Scientist: A lone lysine supplies the only positive charge in this mostly helical site on a YtxH domain-containing protein from Verrucomicrobiales.

The target is: MKVNPSGQQVDTMKNYTLTTILGASALALMITSCESPQEEVREEKVEMKADAMEDKADQVRKDAEKNADMKEEQADAVRDNTDNEGAADSIEDNADATRKQGEQKADQIEEQADEVRETE

The starting nanobody, numbered sequentially along its chain, is: QVQLVESGGGLVQAGGSLRLSCAASGLTFSNRLTGWFRQAPGKEREFVAAIGDDDFTVYADSVKGRFTISRDNSKNTQYLQMNSLKPEDTAVYYCAAKRNRGSSGGSSYFYWGQGTQVTVSS

In silico complex, binder last:
Amino acid sequence: MKVNPSGQQVDTMKNYTLTTILGASALALMITSCESPQEEVREEKVEMKADAMEDKADQVRKDAEKNADMKEEQADAVRDNTDNEGAADSIEDNADATRKQGEQKADQIEEQADEVRETE
Amino acid sequence: QVQLVESGGGLVQAGGSLRLSCAASGLTFSNRLTGWFRQAPGKEREFVAAIGDDDFTVYADSVKGRFTISRDNSKNTQYLQMNSLKPEDTAVYYCAAKRNRGSSGGSSYFYWGQGTQVTVSS
């Protein structure tokens, strides 16, 4: 039996049943949603700044991965021109460190973006 | 046209020091893996040292602690400082630069210099 009791209608009706509770709570929600034009512009500027910082964090990750990939090719080149696996392994370990440093730096930028949203 | 020109080789007593130089034209050292290899008579070419575009360095175990690779990007020149030299270090030393800069299409080929002889006497 493929009867689907779908919650779509129920979810919609739940929202409207909240409106049957008329009182200070419903009025307070309407009042607190009304912001001045100057406050709306300030909040948009803060969010744009934080979003730009998060885009920078994403770019830091991408750059670290690109650099790490280049190091893996460098390790391969050492292997192909000598049988020194220790040197190639050392270069690959450095590629892994590059990825970790990029992730750590990106995480710091995202933490700073969170601070911007909370304090500005 | 790429050219790598080594200098600074010669005869030195055991325990002595030499500094090799390699000047490049036709490519830039600062944006790729570059390094030094050596070949003694009757032996295969051996890795000595390398420096990456972010200045990460790597050394063969046989030279670690005694040799130092460095680069002067303003002169497009790399160096190998060789200290505490041993007769086993006697070889022709070759400057090398990885042909491709990036990861796209990857190449294991190096450009090579002509080599400079280092001879360490007892």
């Amino acid at each position: 039996m493929k009867v689907n009791p779908s919650g779509q209608q129920v979810d919609t009706m739940k929202n409207y049943t909240l409106t049957t509770i008329l009182g200070a709570s419903a009025l307070a929600l309407m009042i607190t949603s009304c912001e001045s034009p100057q406050e709306e512009v300030r909040e948009e500027k803060v969010e744009m700044k934080a979003d730009a910082m998060e885009d920078k964090a994403d770019q830091v990750r991408k750059d670290a991965e690109k650099n790490a990939d280049m190091k893996e090719e460098q390790a391969d080149a050492v292997r192909d021109n000598t049988d020194n696996e220790g040197a190639a392994d050392s270069i690959e370990d450095n590629a892994d460190a590059t990825r970790k440093q990029g992730e750590q730096k990106a995480d710091q930028i995202e933490e700073q973006a969170d601070e911007v949203r909370e304090t500005e | 046209q790429v050219q790598l020109v080594e200098s600074g080789g010669g005869l030195v007593q055991a325990g002595g020091s030499l500094r090799l130089s390699c000047a490049a034209s036709g490519l830039t050292f600062s944006n790729r893996l570059t390094g030094w290899f050596r070949q003694a008579p009757g032996k295969e070419r051996e890795f000595v040292a390398a420096i990456g575009d972010d200045d990460f360095t790597v050394y063969a175990d046989s030279v670690k602690g005694r040799f130092t690779i460095s680069r002067d990007n303003s002169k497009n020149t790399q160096y190998l400082q060789m200290n505490s030299l041993k007769p086993e270090d006697t070889a022709v030393y070759y400057c090398a630069a990885k042909r491709n800069r990036g990861s796209s299409g990857g190449s294991s080929y190096f450009y090579w210099g002509q080599g400079t002889q280092v001879t360490v006497s007892s």

How do they meet?

Colleague: The binder's D54 forms a salt bridge with that lysine, K71. Its F47, F56 and V58 cover target residues from V78 to N94, while its L33, K98 and F110 lie along target Q74, A77 and N81. All structures and binding outcomes here come from computed models of the complex, not from measurement.

Scientist: What does R32Q/S103G/S104P do?

Colleague: It is predicted to impair binding. Binder R32 has no lasting contact, and the two CDR3 serines only graze the target around E73. The mutant cannot be placed reliably, which such faint contacts don't explain.

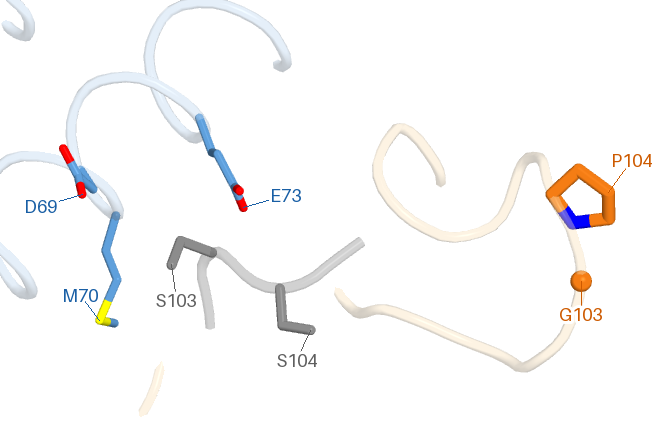
S103G/S104P on the parent's pose, with old side chains gray, new ones orange, and target D69, M70 and E73 blue. Only one of the repeated predictions is pictured each time, with dashes for its possible hydrogen bonds; some don't hold up in repeat predictions, and the text doesn't count them.

Scientist: And F56H/R101L?

Colleague: It scores below the parent. Binder F56, in CDR2, rests against target S90, I91 and N94, while R101 brushes target M70. No dependable pose emerges. Histidine may be too polar for that patch, but either edit could be responsible.

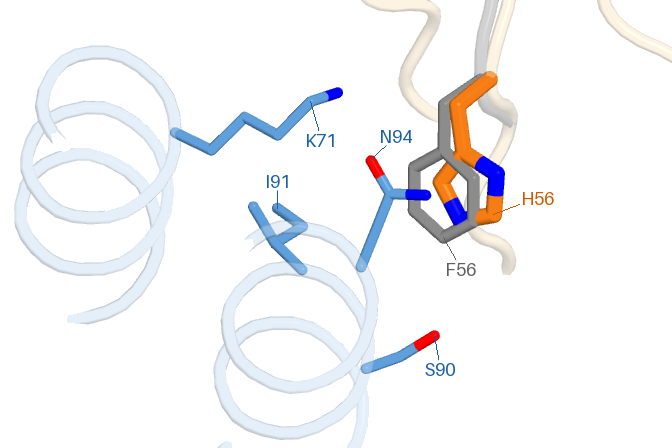
F56H on the parent's pose, near target S90, I91 and N94.

Scientist: What about F56G alone?

Colleague: That is predicted to be deleterious, and its placement is uncertain. Glycine removes the whole side chain, suggesting that the ring's cover of the target helix helps seat the binder.

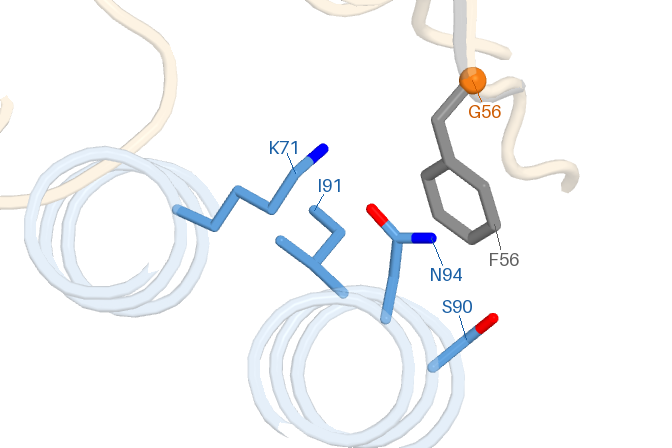
F56G on the parent's pose, near target S90, I91 and N94.

Scientist: How does S103P fare?

Colleague: It is predicted to improve binding and becomes the parent. The proline gives up serine's light touch on target M70 and E73, but binder R101 gains a salt bridge to target E73, and F110 reaches target V78. Proline restricts the backbone, so it may help by shaping CDR3.

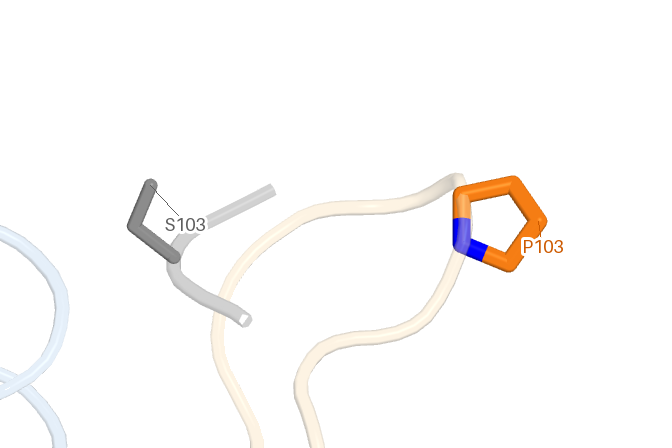
S103P, with the old binder laid onto the new pose and no target residue close enough to draw.

Scientist: What happens with S107I?

Colleague: A predicted loss. Serine in this CDR3 position skims target E73 and A77, whereas isoleucine presses against E73. A greasy side chain may be a poor neighbour for that carboxylate.

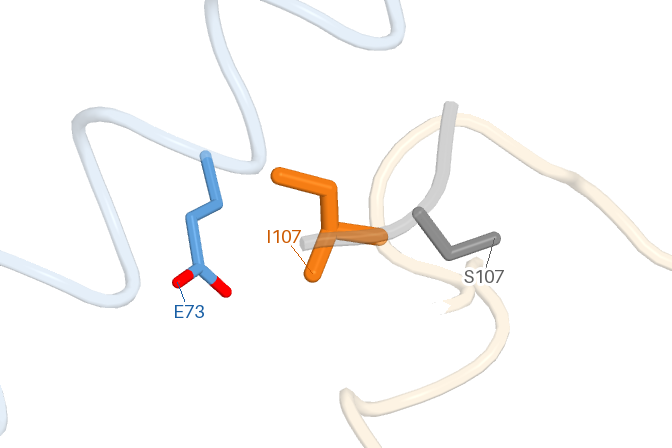
S107I beside target E73.

Scientist: And G52L/K98F?

Colleague: This mutant is predicted to bind better, and both edits carry forward. In CDR2, leucine reaches target K71 and I91, where glycine has no stable contact. In CDR3, phenylalanine lies against target E73, Q74 and A77, as lysine does. Binder L33 gains a backbone hydrogen bond to target Q74. The added nonpolar surface plausibly outweighs what the binder loses: R101's salt bridge, S108's hydrogen bond to target D80, and F56's contact with target I91. Neither edit can be credited alone.

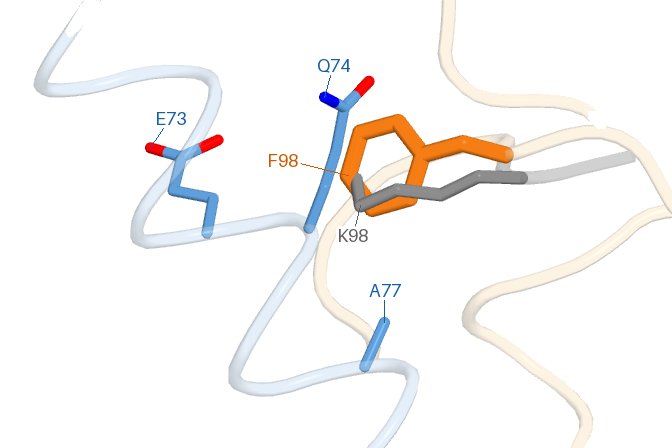
K98F beside target E73, Q74 and A77.

Scientist: What does D54H do?

Colleague: It scores far below the parent. The CDR2 salt bridge to target K71 disappears, and histidine finds no steady partner. Binder L33 and F56 pick up target I91, apparently too little to replace the charge pair.

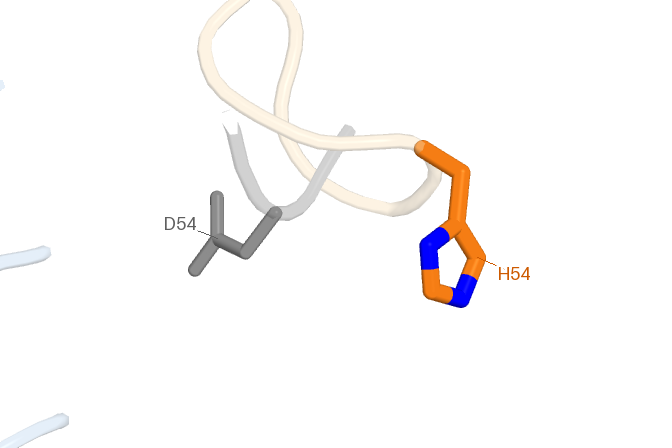
D54H, with the old binder laid onto the new pose and no target residue near enough to show.

Scientist: How about L52Y/V58I/F110Y?

Colleague: A large predicted loss, with no trustworthy pose. In the parent, L52 meets target K71 and I91, V58 meets target A87 and I91, and F110 meets target A77 and N81. Every edit enlarges a side chain already in contact, so crowding is possible.

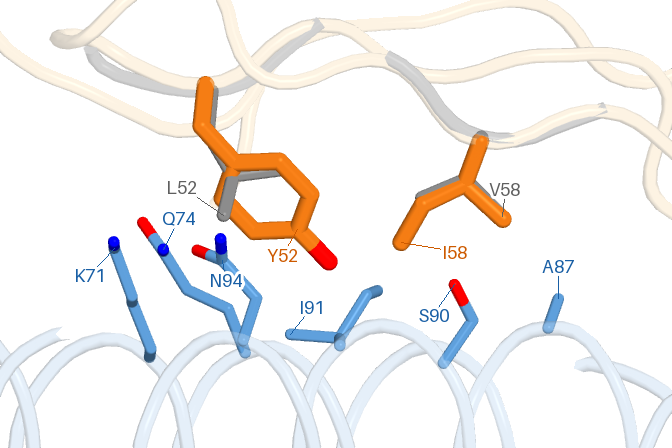
L52Y/V58I on the parent's pose, near target K71, A87 and I91.

Scientist: And D55G/F110L?

Colleague: It is predicted to bind worse. Binder position 55 makes no lasting contact either way. Leucine at 110 keeps target N81 but loses A77, perhaps lacking the ring's reach. The binder's L33 also loses its hydrogen bond, while its F47 and F98 part from target V78 and E73.

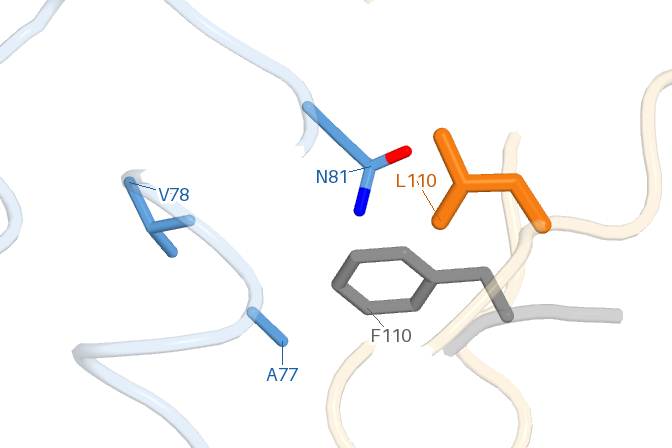
F110L beside target A77, V78 and N81.

Scientist: What comes of L33T/F56N/F98S?

Colleague: It is predicted to impair binding severely. These residues, one from each CDR, cover target E73, Q74, A77, S90 and N94 in the parent. With smaller polar replacements the model finds no convincing arrangement, probably because so much nonpolar packing goes at once.

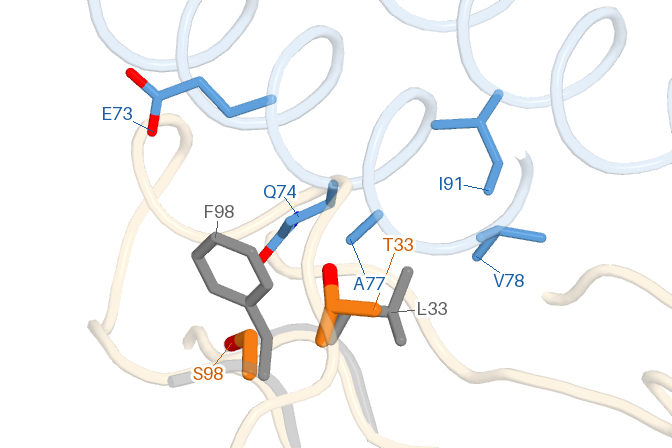
L33T/F98S on the parent's pose, near target E73, Q74 and A77.

Scientist: And D54E/R101N/G106N?

Colleague: That is predicted to be strongly deleterious, and the pose is unresolved. In the parent, D54 pairs with target K71, R101 grazes target D76, and G106 makes a backbone hydrogen bond with target N81. Disturbing any of these could contribute.

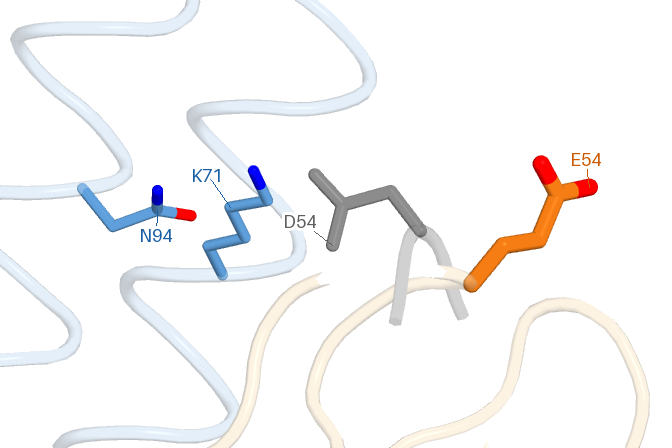
D54E on the parent's pose, near target K71 and N94.

Scientist: What about G102S/F110L?

Colleague: It scores far below the parent. Leucine again loses target A77, with the same losses at binder L33, F47 and F98. Binder position 102 has no steady contact before or after, so the contacts don't explain the steeper drop.

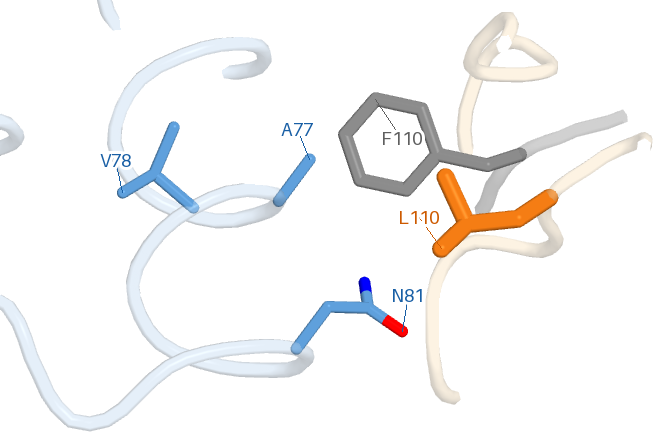
F110L with target A77, V78 and N81.

Scientist: How does D54N/G105T fare?

Colleague: It is predicted to bind much worse. Asparagine trades the salt bridge to target K71 for a hydrogen bond to target N94, while binder position 105 stays unengaged. Binder L33 loses its hydrogen bond, and V58 shifts from target I91 to S90. Asparagine is about aspartate's size, which points to charge, although G105T may contribute.

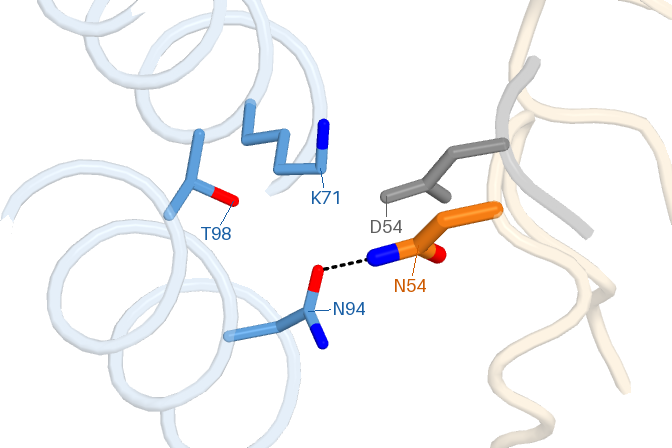
D54N among target K71, N94 and T98.

Scientist: And D55G/S108A/F110L?

Colleague: A large predicted loss. Binder A108 now touches target A77, but L110 loses it, and the binder's L33 hydrogen bond and F47 contact with target V78 go too. The drop exceeds that of D55G/F110L, suggesting that alanine adds a cost despite its new contact.

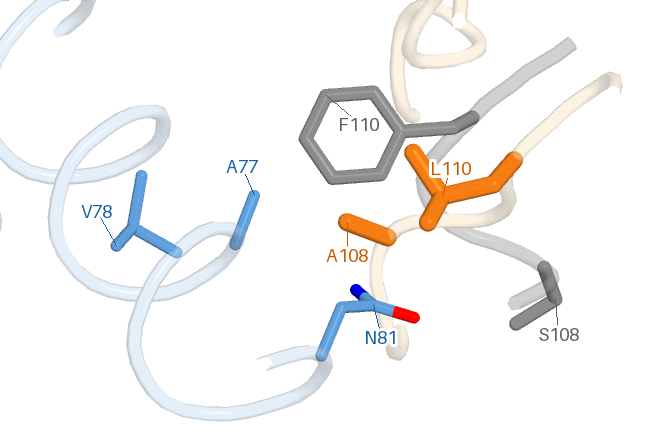
S108A/F110L beside target A77, V78 and N81.

Scientist: What does D54E do alone?

Colleague: It is predicted to impair binding greatly. Glutamate keeps the charge yet loses the bridge to target K71. Gains by binder F47 at target T82 and by F56 at target I91 don't compensate. The position seems to need aspartate's length as well as its charge.

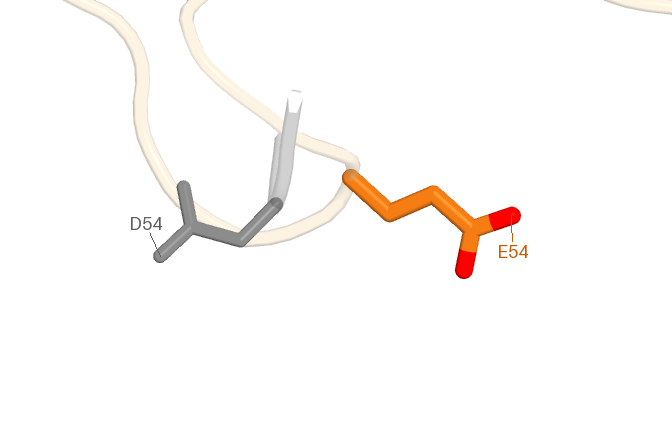
D54E, with the old binder laid onto the new pose and no target residue within drawing range.

Scientist: And N100P/S104G/Y109S?

Colleague: It is predicted to be beneficial and becomes the parent. Binder Y109 lies against target A77 and D80, hydrogen bonding to the latter, whereas serine only skims target A77 and N81. Binder P100 newly brushes target E73, and position 104 stays free. The binder's R101 and S108 both gain hydrogen bonds to target E73, so CDR3 may settle differently, though no single edit is isolated.

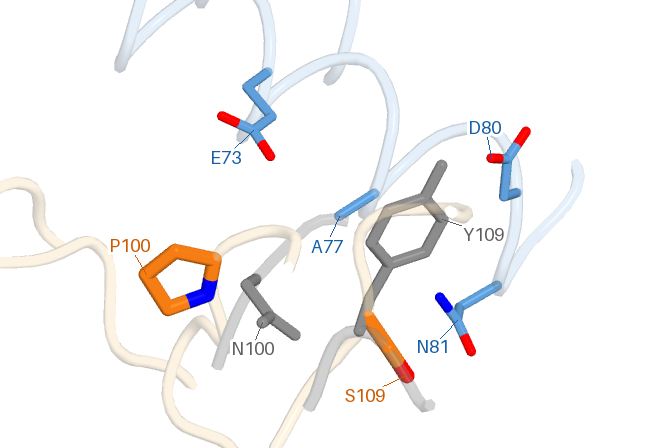
N100P/Y109S near target E73, A77, D80 and N81.

Scientist: Which design is best overall?

Colleague: The one carrying G52L/K98F/N100P/S103P/S104G/Y109S. It is predicted to bind far better than the start, with moderate confidence in the modelled interface.

Its sequence is: QVQLVESGGGLVQAGGSLRLSCAASGLTFSNRLTGWFRQAPGKEREFVAAILDDDFTVYADSVKGRFTISRDNSKNTQYLQMNSLKPEDTAVYYCAAFRPRGPGGGSSSFYWGQGTQVTVSS

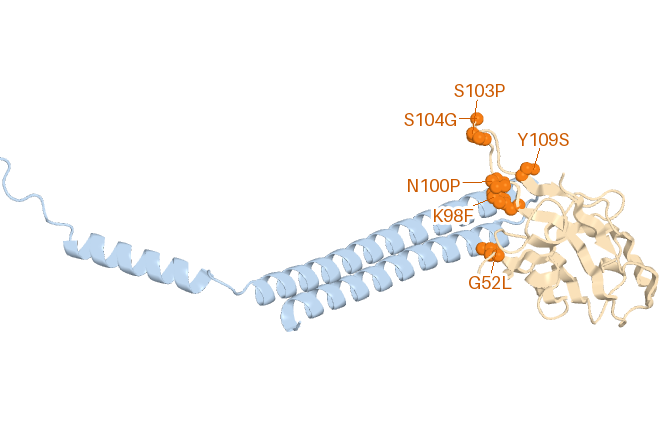
The whole final complex, target pale blue and binder pale orange, with side chains that differ from the start as orange spheres.

Scientist: So what does this target want from a binder?

Colleague: The predictions favor aspartate at binder position 54, paired with target K71, and nonpolar cover along the helices. That means phenylalanines at binder 56 and 110, plus L52 and F98, which are supported as a pair. Binder L33, V58 and framework F37, F47 and W112 complete the surface, though none is tested alone. In CDR3, they favor proline at 103 and a loop that hydrogen bonds to target E73. They disfavor replacing binder D54, even with glutamate, removing the ring at 56, or putting isoleucine at 107. On the evidence of combined edits, they also disfavor leucine at 110, and making several packing residues bulkier or more polar at once.